The binder, a nanobody, covers a patch on a GIY-YIG nuclease family protein from Bacteroidota. The patch consists of a short stretch of strand, a loop rich in charged residues, and a helix face on which leucines lie among glutamates.

Target sequence: MKTKKELKDQYKQMEFPMGVFQVKCTVNEKVLVDNSVDIESKWNRHRMELKFGNHKNKDLQSDWNNYGEDKFVVETLSVLKKSEEENVNYNKELKALQNLIIEERKIENTY

Starting nanobody: DVQLQASGGGSVQAGGSLRLSCVASQNVQSFSVLGWYRQVPGSQRERVALIIKDITQYAGSVEGRFTISRDNAKNSIYLQMNNLKPEDSAVYYCRAKSDGSYWGQGTQVTVSS

Co-folded model of the target and the binder:
Amino acid sequence: MKTKKELKDQYKQMEFPMGVFQVKCTVNEKVLVDNSVDIESKWNRHRMELKFGNHKNKDLQSDWNNYGEDKFVVETLSVLKKSEEENVNYNKELKALQNLIIEERKIENTY
Amino acid sequence: DVQLQASGGGSVQAGGSLRLSCVASQNVQSFSVLGWYRQVPGSQRERVALIIKDITQYAGSVEGRFTISRDNAKNSIYLQMNNLKPEDSAVYYCRAKSDGSYWGQGTQVTVSS
Repeated sequence: MKTKKELKDQYKQMEFPMGVFQVKCTVNEKVLVDNSVDIESKWNRHRMELKFGNHKNKDLQSDWNNYGEDKFVVETLSVLKKSEEENVNYNKELKALQNLIIEERKIENTY
Repeated sequence: DVQLQASGGGSVQAGGSLRLSCVASQNVQSFSVLGWYRQVPGSQRERVALIIKDITQYAGSVEGRFTISRDNAKNSIYLQMNNLKPEDSAVYYCRAKSDGSYWGQGTQVTVSS
């Protein structure tokens, strides 16, 4: 049985998941691996940039334009639990985790 | 050149406990990632537990049963393994990573039912 603290932490993770994710083109299996303290928000930002044609990754933008949004999916690769402390910067930890995931899964077909 | 020496493996019955140790030849504080991985024959080495700076992460299959820790004074990392199951049987490897990655030689854990 989980404690009140453990349940509260689990709820935070469900509402605002933090971790490493990828945007995958289902046509060619190419991926953009990224990280965020809020995966859902970061994916929405990618999606808006792609819809407006101003995404910085030109290969991803080209495939998005050619194949359409329906051919792209987002997948969470690993979750990193937030600490109890507020206003903690997780950038280095998220980047380190991202590099480990790329190594472990041998992710090579990337945008 | 960094060397890691893993120890503490052995045979135990299901439900038992073991504590793995890994001693580094350099200051463990100098690494951004410290961790334990495990491998069974015919499978890829899988991540078990990490310390990423001060944040720990565990594989779902061991969460609540295993605890990774660090002792900077002894240049060591540990894996406390409780409530062991036969599926935990594997060779366990410690790892220290910064720009490069360094691995221990492995220590065998065997859990019998």

Residues are numbered sequentially along each chain, not by an antibody scheme. Every structure and every effect on binding here comes from computer prediction rather than measurement. Each mutant is made from the best design so far and compared with it.

What does Ile55Tyr do in the binder's CDR2, where isoleucine rests against the target's Leu80, Tyr90 and Glu93? It is predicted to weaken binding greatly, so the starting design stays. The mutant cannot be placed reliably on the target; perhaps the rigid ring is too bulky here.

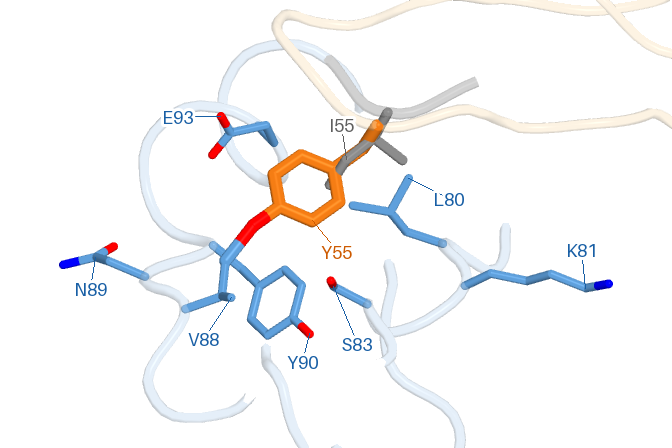
Ile55Tyr, with the old side chain in gray, the new one in orange, and target residues including Leu80, Tyr90 and Glu93 in blue. These views use one predicted model apiece and draw its polar contacts as dashes; the description keeps to bonds found in a majority of the models.

How does Arg95Trp fare, replacing a CDR3 arginine that forms a salt bridge with the target's Glu103? The predicted effect is strongly negative, and the change is dropped. Again no dependable pose emerges, so the lost charge and the added bulk are both possible causes.

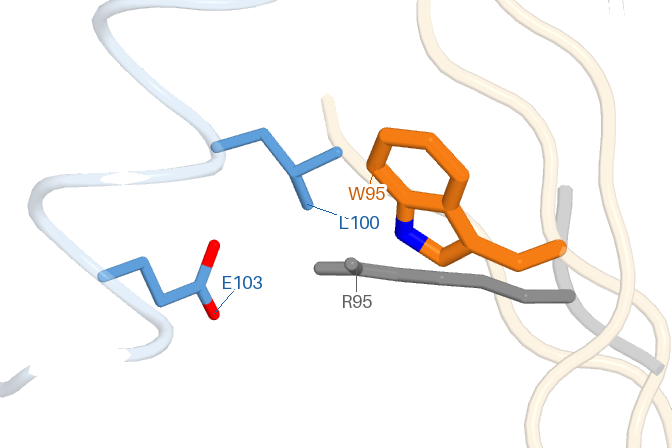
Arg95Trp beside the target's Leu100 and Glu103.

What follows from Ile52Tyr, at a CDR2 position touching Glu93 and Leu97 on the target helix? The mutant comes out far behind the starting design in the prediction and is discarded. Its placement is uncertain, but a tyrosine may crowd the helix.

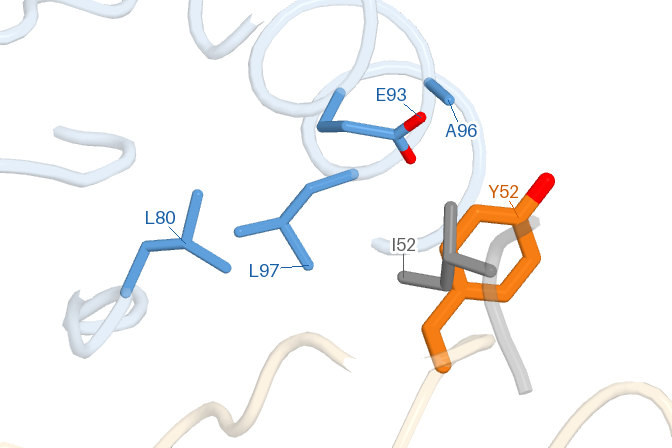
Ile52Tyr with the target's Leu80, Glu93, Ala96 and Leu97.

What about Lys97Phe in CDR3, where lysine lies against the target's Leu100? Predicted affinity increases, making this the best design so far. The ring contacts the target's Ala96, Asn99 and Leu100, a largely nonpolar spot that probably suits an uncharged side chain. Elsewhere, the binder's Tyr37 meets target Glu104, its Ile52 reaches target Leu80, and its Lys53 hydrogen-bonds to the backbone of target Asn89.

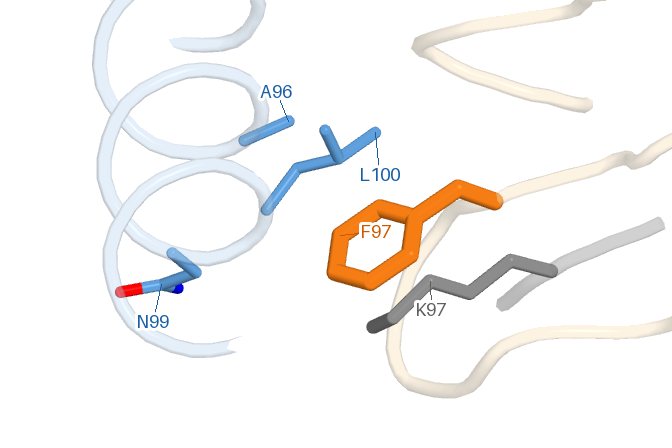
Lys97Phe facing the target's Ala96, Asn99 and Leu100.

What happens when Phe97Leu replaces that ring, which spans the target's Ala96, Asn99 and Leu100? The change is predicted to be roughly neutral, so phenylalanine stays. Leucine holds on to Leu100 alone, and the binder's Ser32 meets target Glu93 while some other contacts lapse. The ring's wider reach seems dispensable.

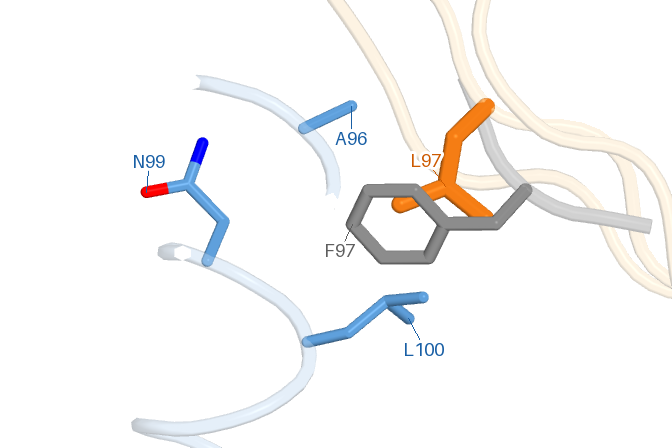
Phe97Leu with the target's Ala96, Asn99 and Leu100.

And Phe97Val, which puts a smaller side chain opposite those same target residues? It is predicted to be beneficial and is carried forward. Valine only grazes the target's Ala96 and Leu100, and the binder's Ser32 again meets target Glu93. These contacts do not explain its advantage, though a compact, beta-branched residue might help the binder settle against the helix.

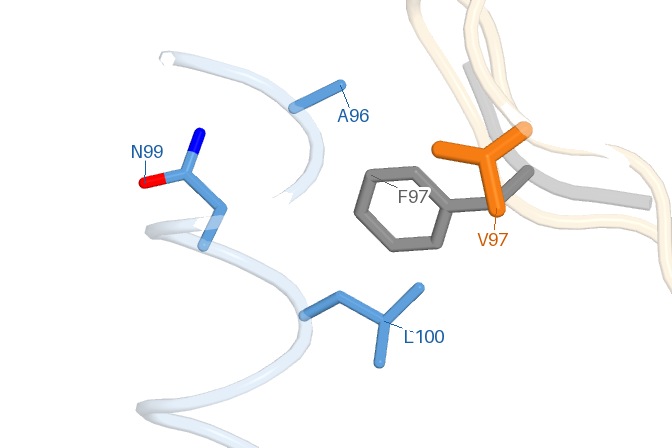
Phe97Val opposite the target's Ala96, Asn99 and Leu100.

How does Ile55Arg play out, with the isoleucine now touching the target's Leu80 and Tyr90? Predicted affinity decreases sharply, and isoleucine is retained. Arginine lies along the target's Lys81 and Ser83, hydrogen-bonds to the Lys81 backbone and forms a salt bridge with Glu93. However, the binder's Ile52 leaves target Leu97, and its Lys53 leaves target Asn89 and Tyr90. In this setting, rearranging CDR2 may cost more than the new bonds return.

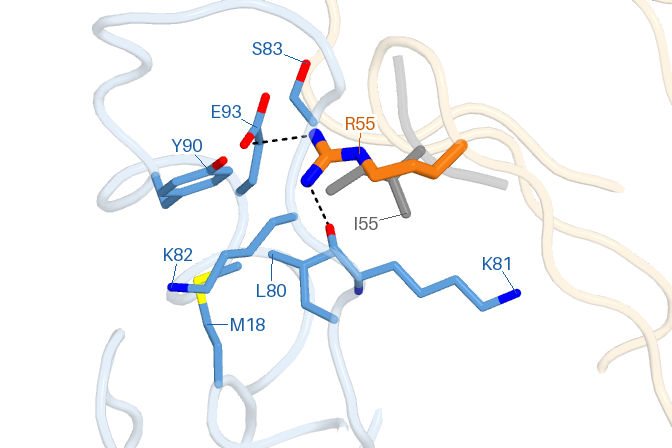
Ile55Arg among target residues including Leu80, Lys81, Ser83, Tyr90 and Glu93.

What is the effect of Asp54Thr, at a CDR2 aspartate that hydrogen-bonds to the target's Ser83 and Tyr90 near the similarly charged Glu85? It is predicted to be deleterious and is not kept. Threonine merely brushes Tyr90, although the binder's Lys53 picks up target Val88. The lost hydrogen bonds probably outweigh any relief from charge repulsion.

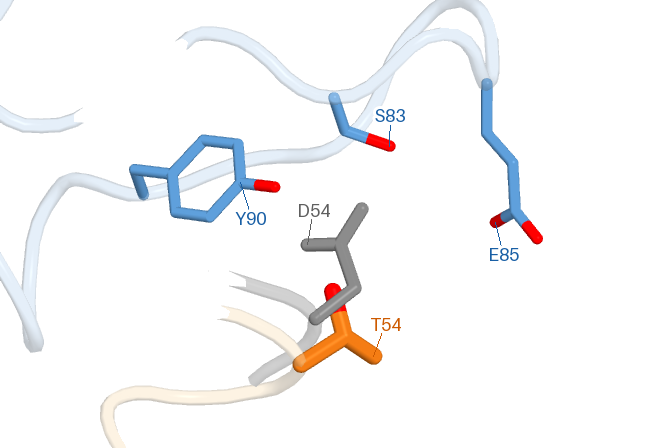
Asp54Thr near the target's Ser83, Glu85 and Tyr90.

Where does Arg95Leu land, given that the arginine now pairs with the target's Glu103 and Glu104? It comes out about level in the prediction, so arginine remains. Leucine leans on target Leu100, and the binder's Arg47 gains a hydrogen bond to target Ser78. These contacts may offset the missing salt bridges, which suggests that tryptophan's difficulty here was size or shape more than lost charge.

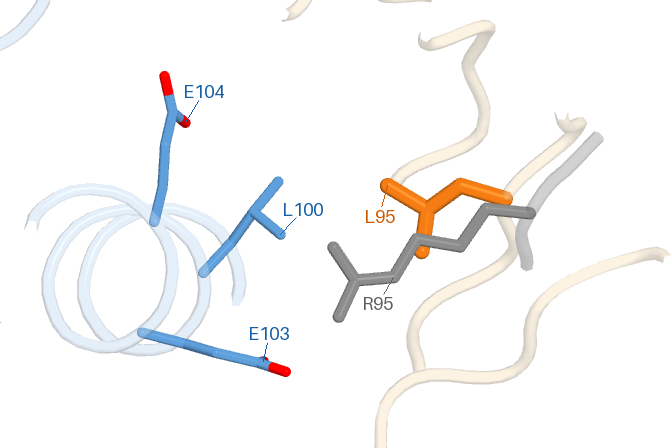
Arg95Leu with the target's Leu100, Glu103 and Glu104.

What comes of Ile52Leu, which moves a branch in the side chain touching the target's Leu80, Glu93 and Leu97? It is predicted to strengthen binding and becomes the best design so far. Leucine itself keeps only Glu93, but its neighbors gain: the binder's Asp54, Ile55 and Gln57 reach the target's Glu85, Met18 and Leu80, respectively. A hydrogen bond from binder Tyr37 to target Glu104 is lost. The altered branching may let CDR2 as a whole sit more comfortably.

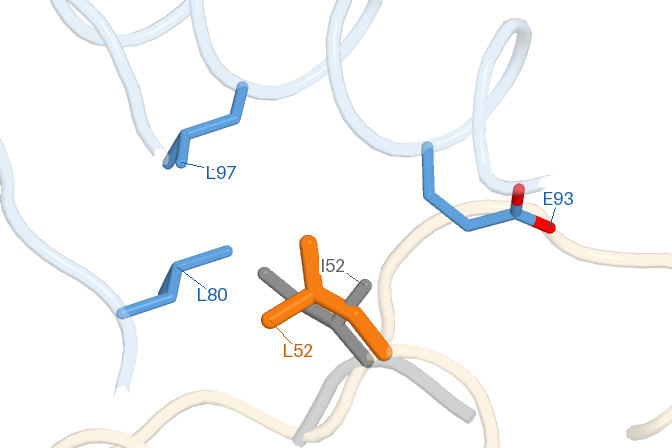
Ile52Leu beside the target's Leu80, Glu93 and Leu97.

What does Val33Leu do in CDR1, where valine contacts the target's Ala96 and Leu100? Predicted affinity is essentially unchanged, and valine stays. Leucine additionally reaches target Leu97, and the binder's Tyr37 regains its bond to target Glu104. Valine apparently already supplies what this nonpolar spot needs.

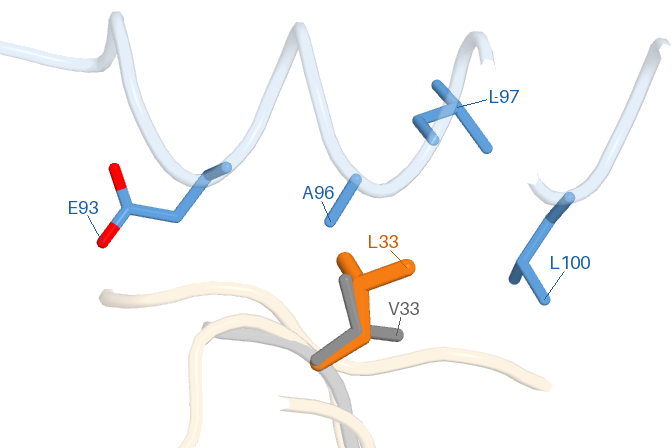
Val33Leu against the target's Glu93, Ala96, Leu97 and Leu100.

How does Asp54His compare, replacing an aspartate that bonds to the target's Ser83 and Tyr90 and now touches Glu85? It comes out behind in the prediction and is set aside. Histidine instead hydrogen-bonds to the target's Glu85 and Glu93 and touches Val88, while the binder's Lys53 loses target Asn89 and Tyr90. The new bonds seem a poor exchange for the original network.

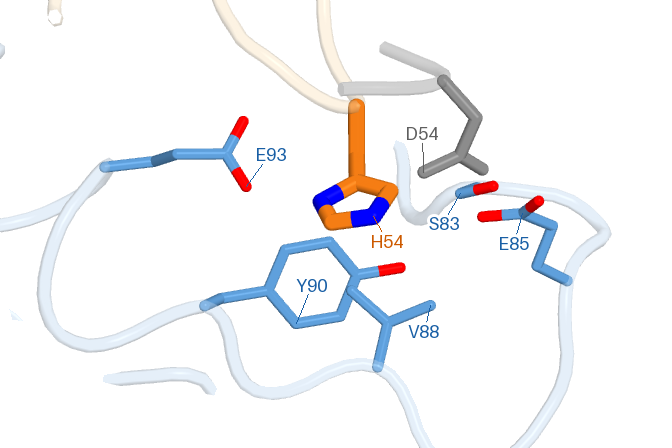
Asp54His with the target's Ser83, Glu85, Val88, Tyr90 and Glu93.

What of Asp54Asn, which keeps the shape of the group bonded to the target's Ser83 and Tyr90 while removing its charge? The predicted effect is negative, so aspartate remains. Asparagine makes no lasting contact with the target. A carboxylate probably accepts hydrogen bonds from those hydroxyls better than a neutral amide does.

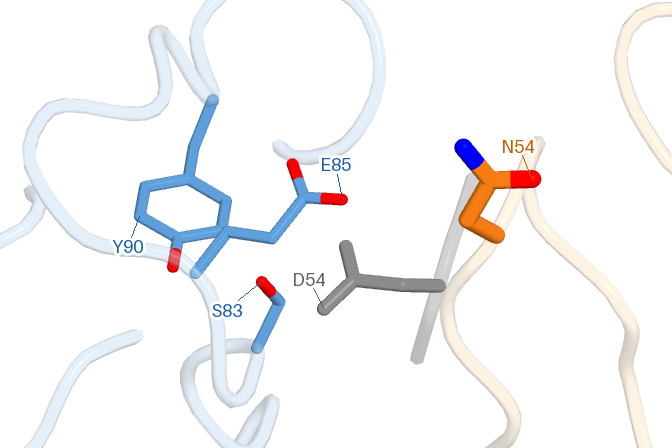
Asp54Asn next to the target's Ser83, Glu85 and Tyr90.

What happens with Ser32Glu, at a CDR1 serine resting on the target's Glu93? The change is predicted to weaken binding and is dropped. The glutamate finds no stable partner, and the binder's Lys53 loses its salt bridge to target Glu93, along with its contacts to Asn89 and Tyr90. Repulsion between the new acid and Glu93 is a plausible cause.

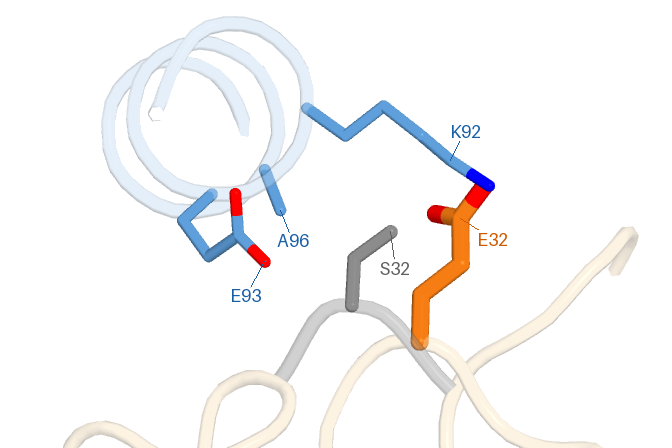
Ser32Glu near the target's Lys92, Glu93 and Ala96.

How does Asp54Ser fare, offering a small hydroxyl where aspartate bonds to the target's Ser83 and Tyr90? It is predicted to be strongly deleterious and is not adopted. Serine bonds to target Glu93 instead, while the binder's Ser32 and Val33 lose target Glu93 and Leu100, respectively. Switching partners may shift the binder enough to disturb CDR1 as well.

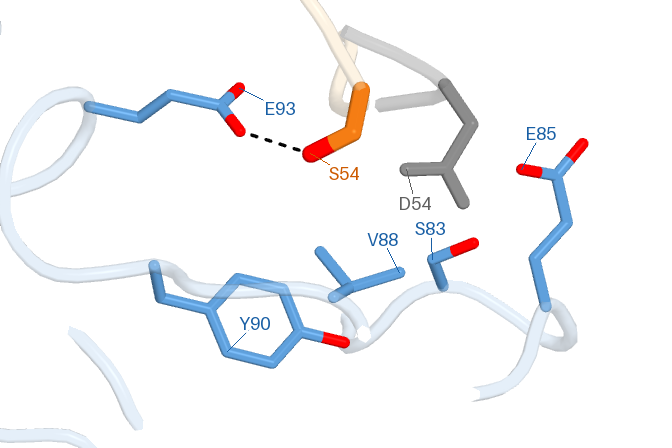
Asp54Ser among the target's Ser83, Glu85, Val88, Tyr90 and Glu93.

What does Ile55Arg do in the current design, where isoleucine touches the target's Met18, Leu80, Ser83 and Tyr90? This time it comes out ahead in the prediction and is carried forward. Arginine engages the target's Lys81, Ser83 and Glu93 as before, and the binder's Lys53 again gives up contacts. In the binder's framework, Tyr37 and Gln44 gain hydrogen bonds to target Glu104 and Lys106, respectively. The two arginine mutants differ only by Ile52Leu, so the reversal depends on that neighbor. Leucine may allow CDR2 to accommodate arginine with less strain.

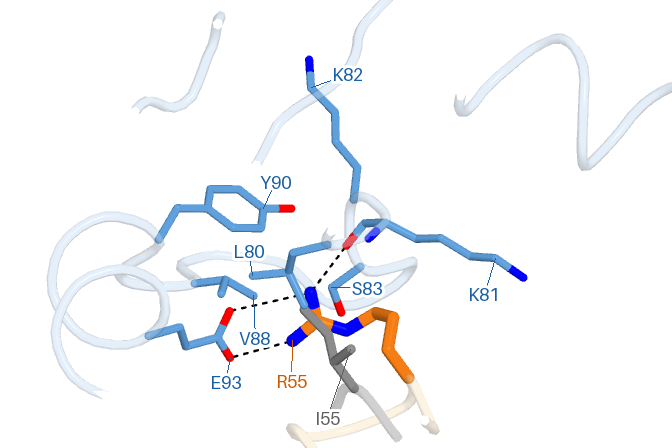
Ile55Arg with target residues including Lys81, Ser83, Val88, Tyr90 and Glu93.

What follows from Asp54Pro, now that the aspartate hydrogen-bonds to the target's Ser83 and the backbone of its Glu84? Predicted affinity decreases steeply, and aspartate is kept. Proline makes only glancing contact with target Glu93. It cannot form the aspartate's hydrogen bonds, and its ring may also distort the CDR2 backbone.

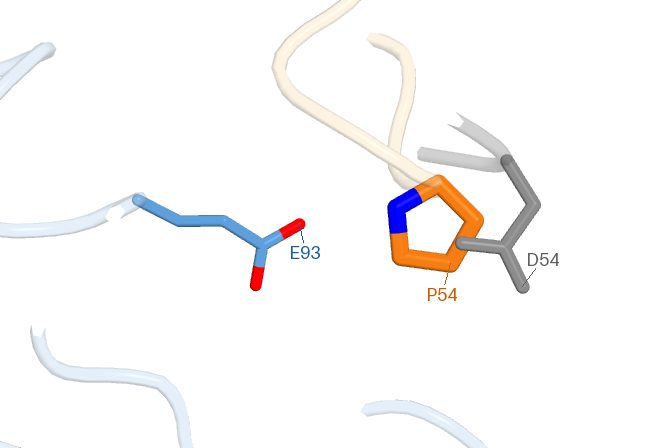
Asp54Pro near the target's Glu93, with the old binder superimposed on the new pose.

What is the effect of Leu52Val, shortening a side chain that now touches the target's Leu80 and Glu93? It is predicted to weaken binding greatly, so leucine stays. Valine touches the same residues, so its own contacts do not explain the drop. Elsewhere, the binder's Gln44 loses its bond to target Lys106, its Asp54 loses packing against target Ser83, and its Lys53 changes partners. Valine, like isoleucine, branches next to the backbone, which may suit a CDR2 carrying Arg55 poorly.

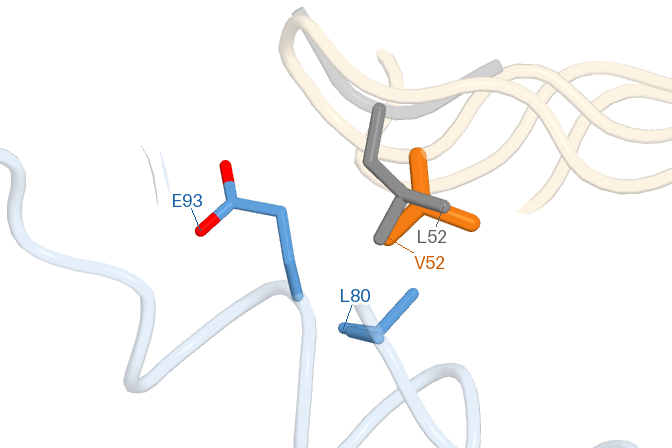
Leu52Val beside the target's Leu80 and Glu93.

The best design overall combines Ile52Leu, Ile55Arg and Lys97Val. It comes out far ahead of the starting nanobody in the prediction, and its interface is modelled with confidence.

Final nanobody: DVQLQASGGGSVQAGGSLRLSCVASQNVQSFSVLGWYRQVPGSQRERVALILKDRTQYAGSVEGRFTISRDNAKNSIYLQMNNLKPEDSAVYYCRAVSDGSYWGQGTQVTVSS

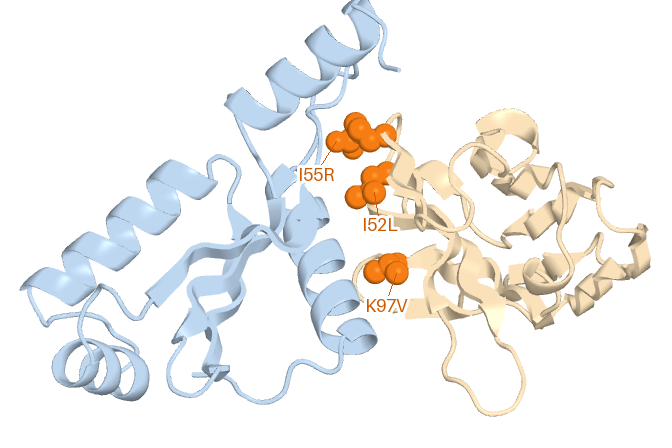
The final complex, with the target in pale blue, the binder in pale orange, and the side chains from Ile52Leu, Ile55Arg and Lys97Val as orange spheres.

Against this target, the predictions favor a binder whose CDR2 ties the target's loop to its helix. Binder position 54 prefers aspartate over every replacement tried, probably for its hydrogen bonds to target Ser83 and nearby groups, despite the neighboring Glu85. Position 52 prefers leucine against target Leu80 and Glu93. With that leucine present, position 55 prefers arginine, which links the backbone of target Lys81 to Glu93.

Around the target's Leu100, modest nonpolar side chains are favored: valine at binder position 97, and valine or leucine at 33. Position 95 accepts either arginine, pairing with target Glu103, or leucine. The framework's Tyr37, Gln44 and Arg47 add polar contacts around target Glu104, although these positions are untested. The predictions argue against the large aromatics tried at binder positions 52, 55 and 95, against glutamate at 32, against replacing Asp54, and against combining Arg55 with isoleucine or valine at 52.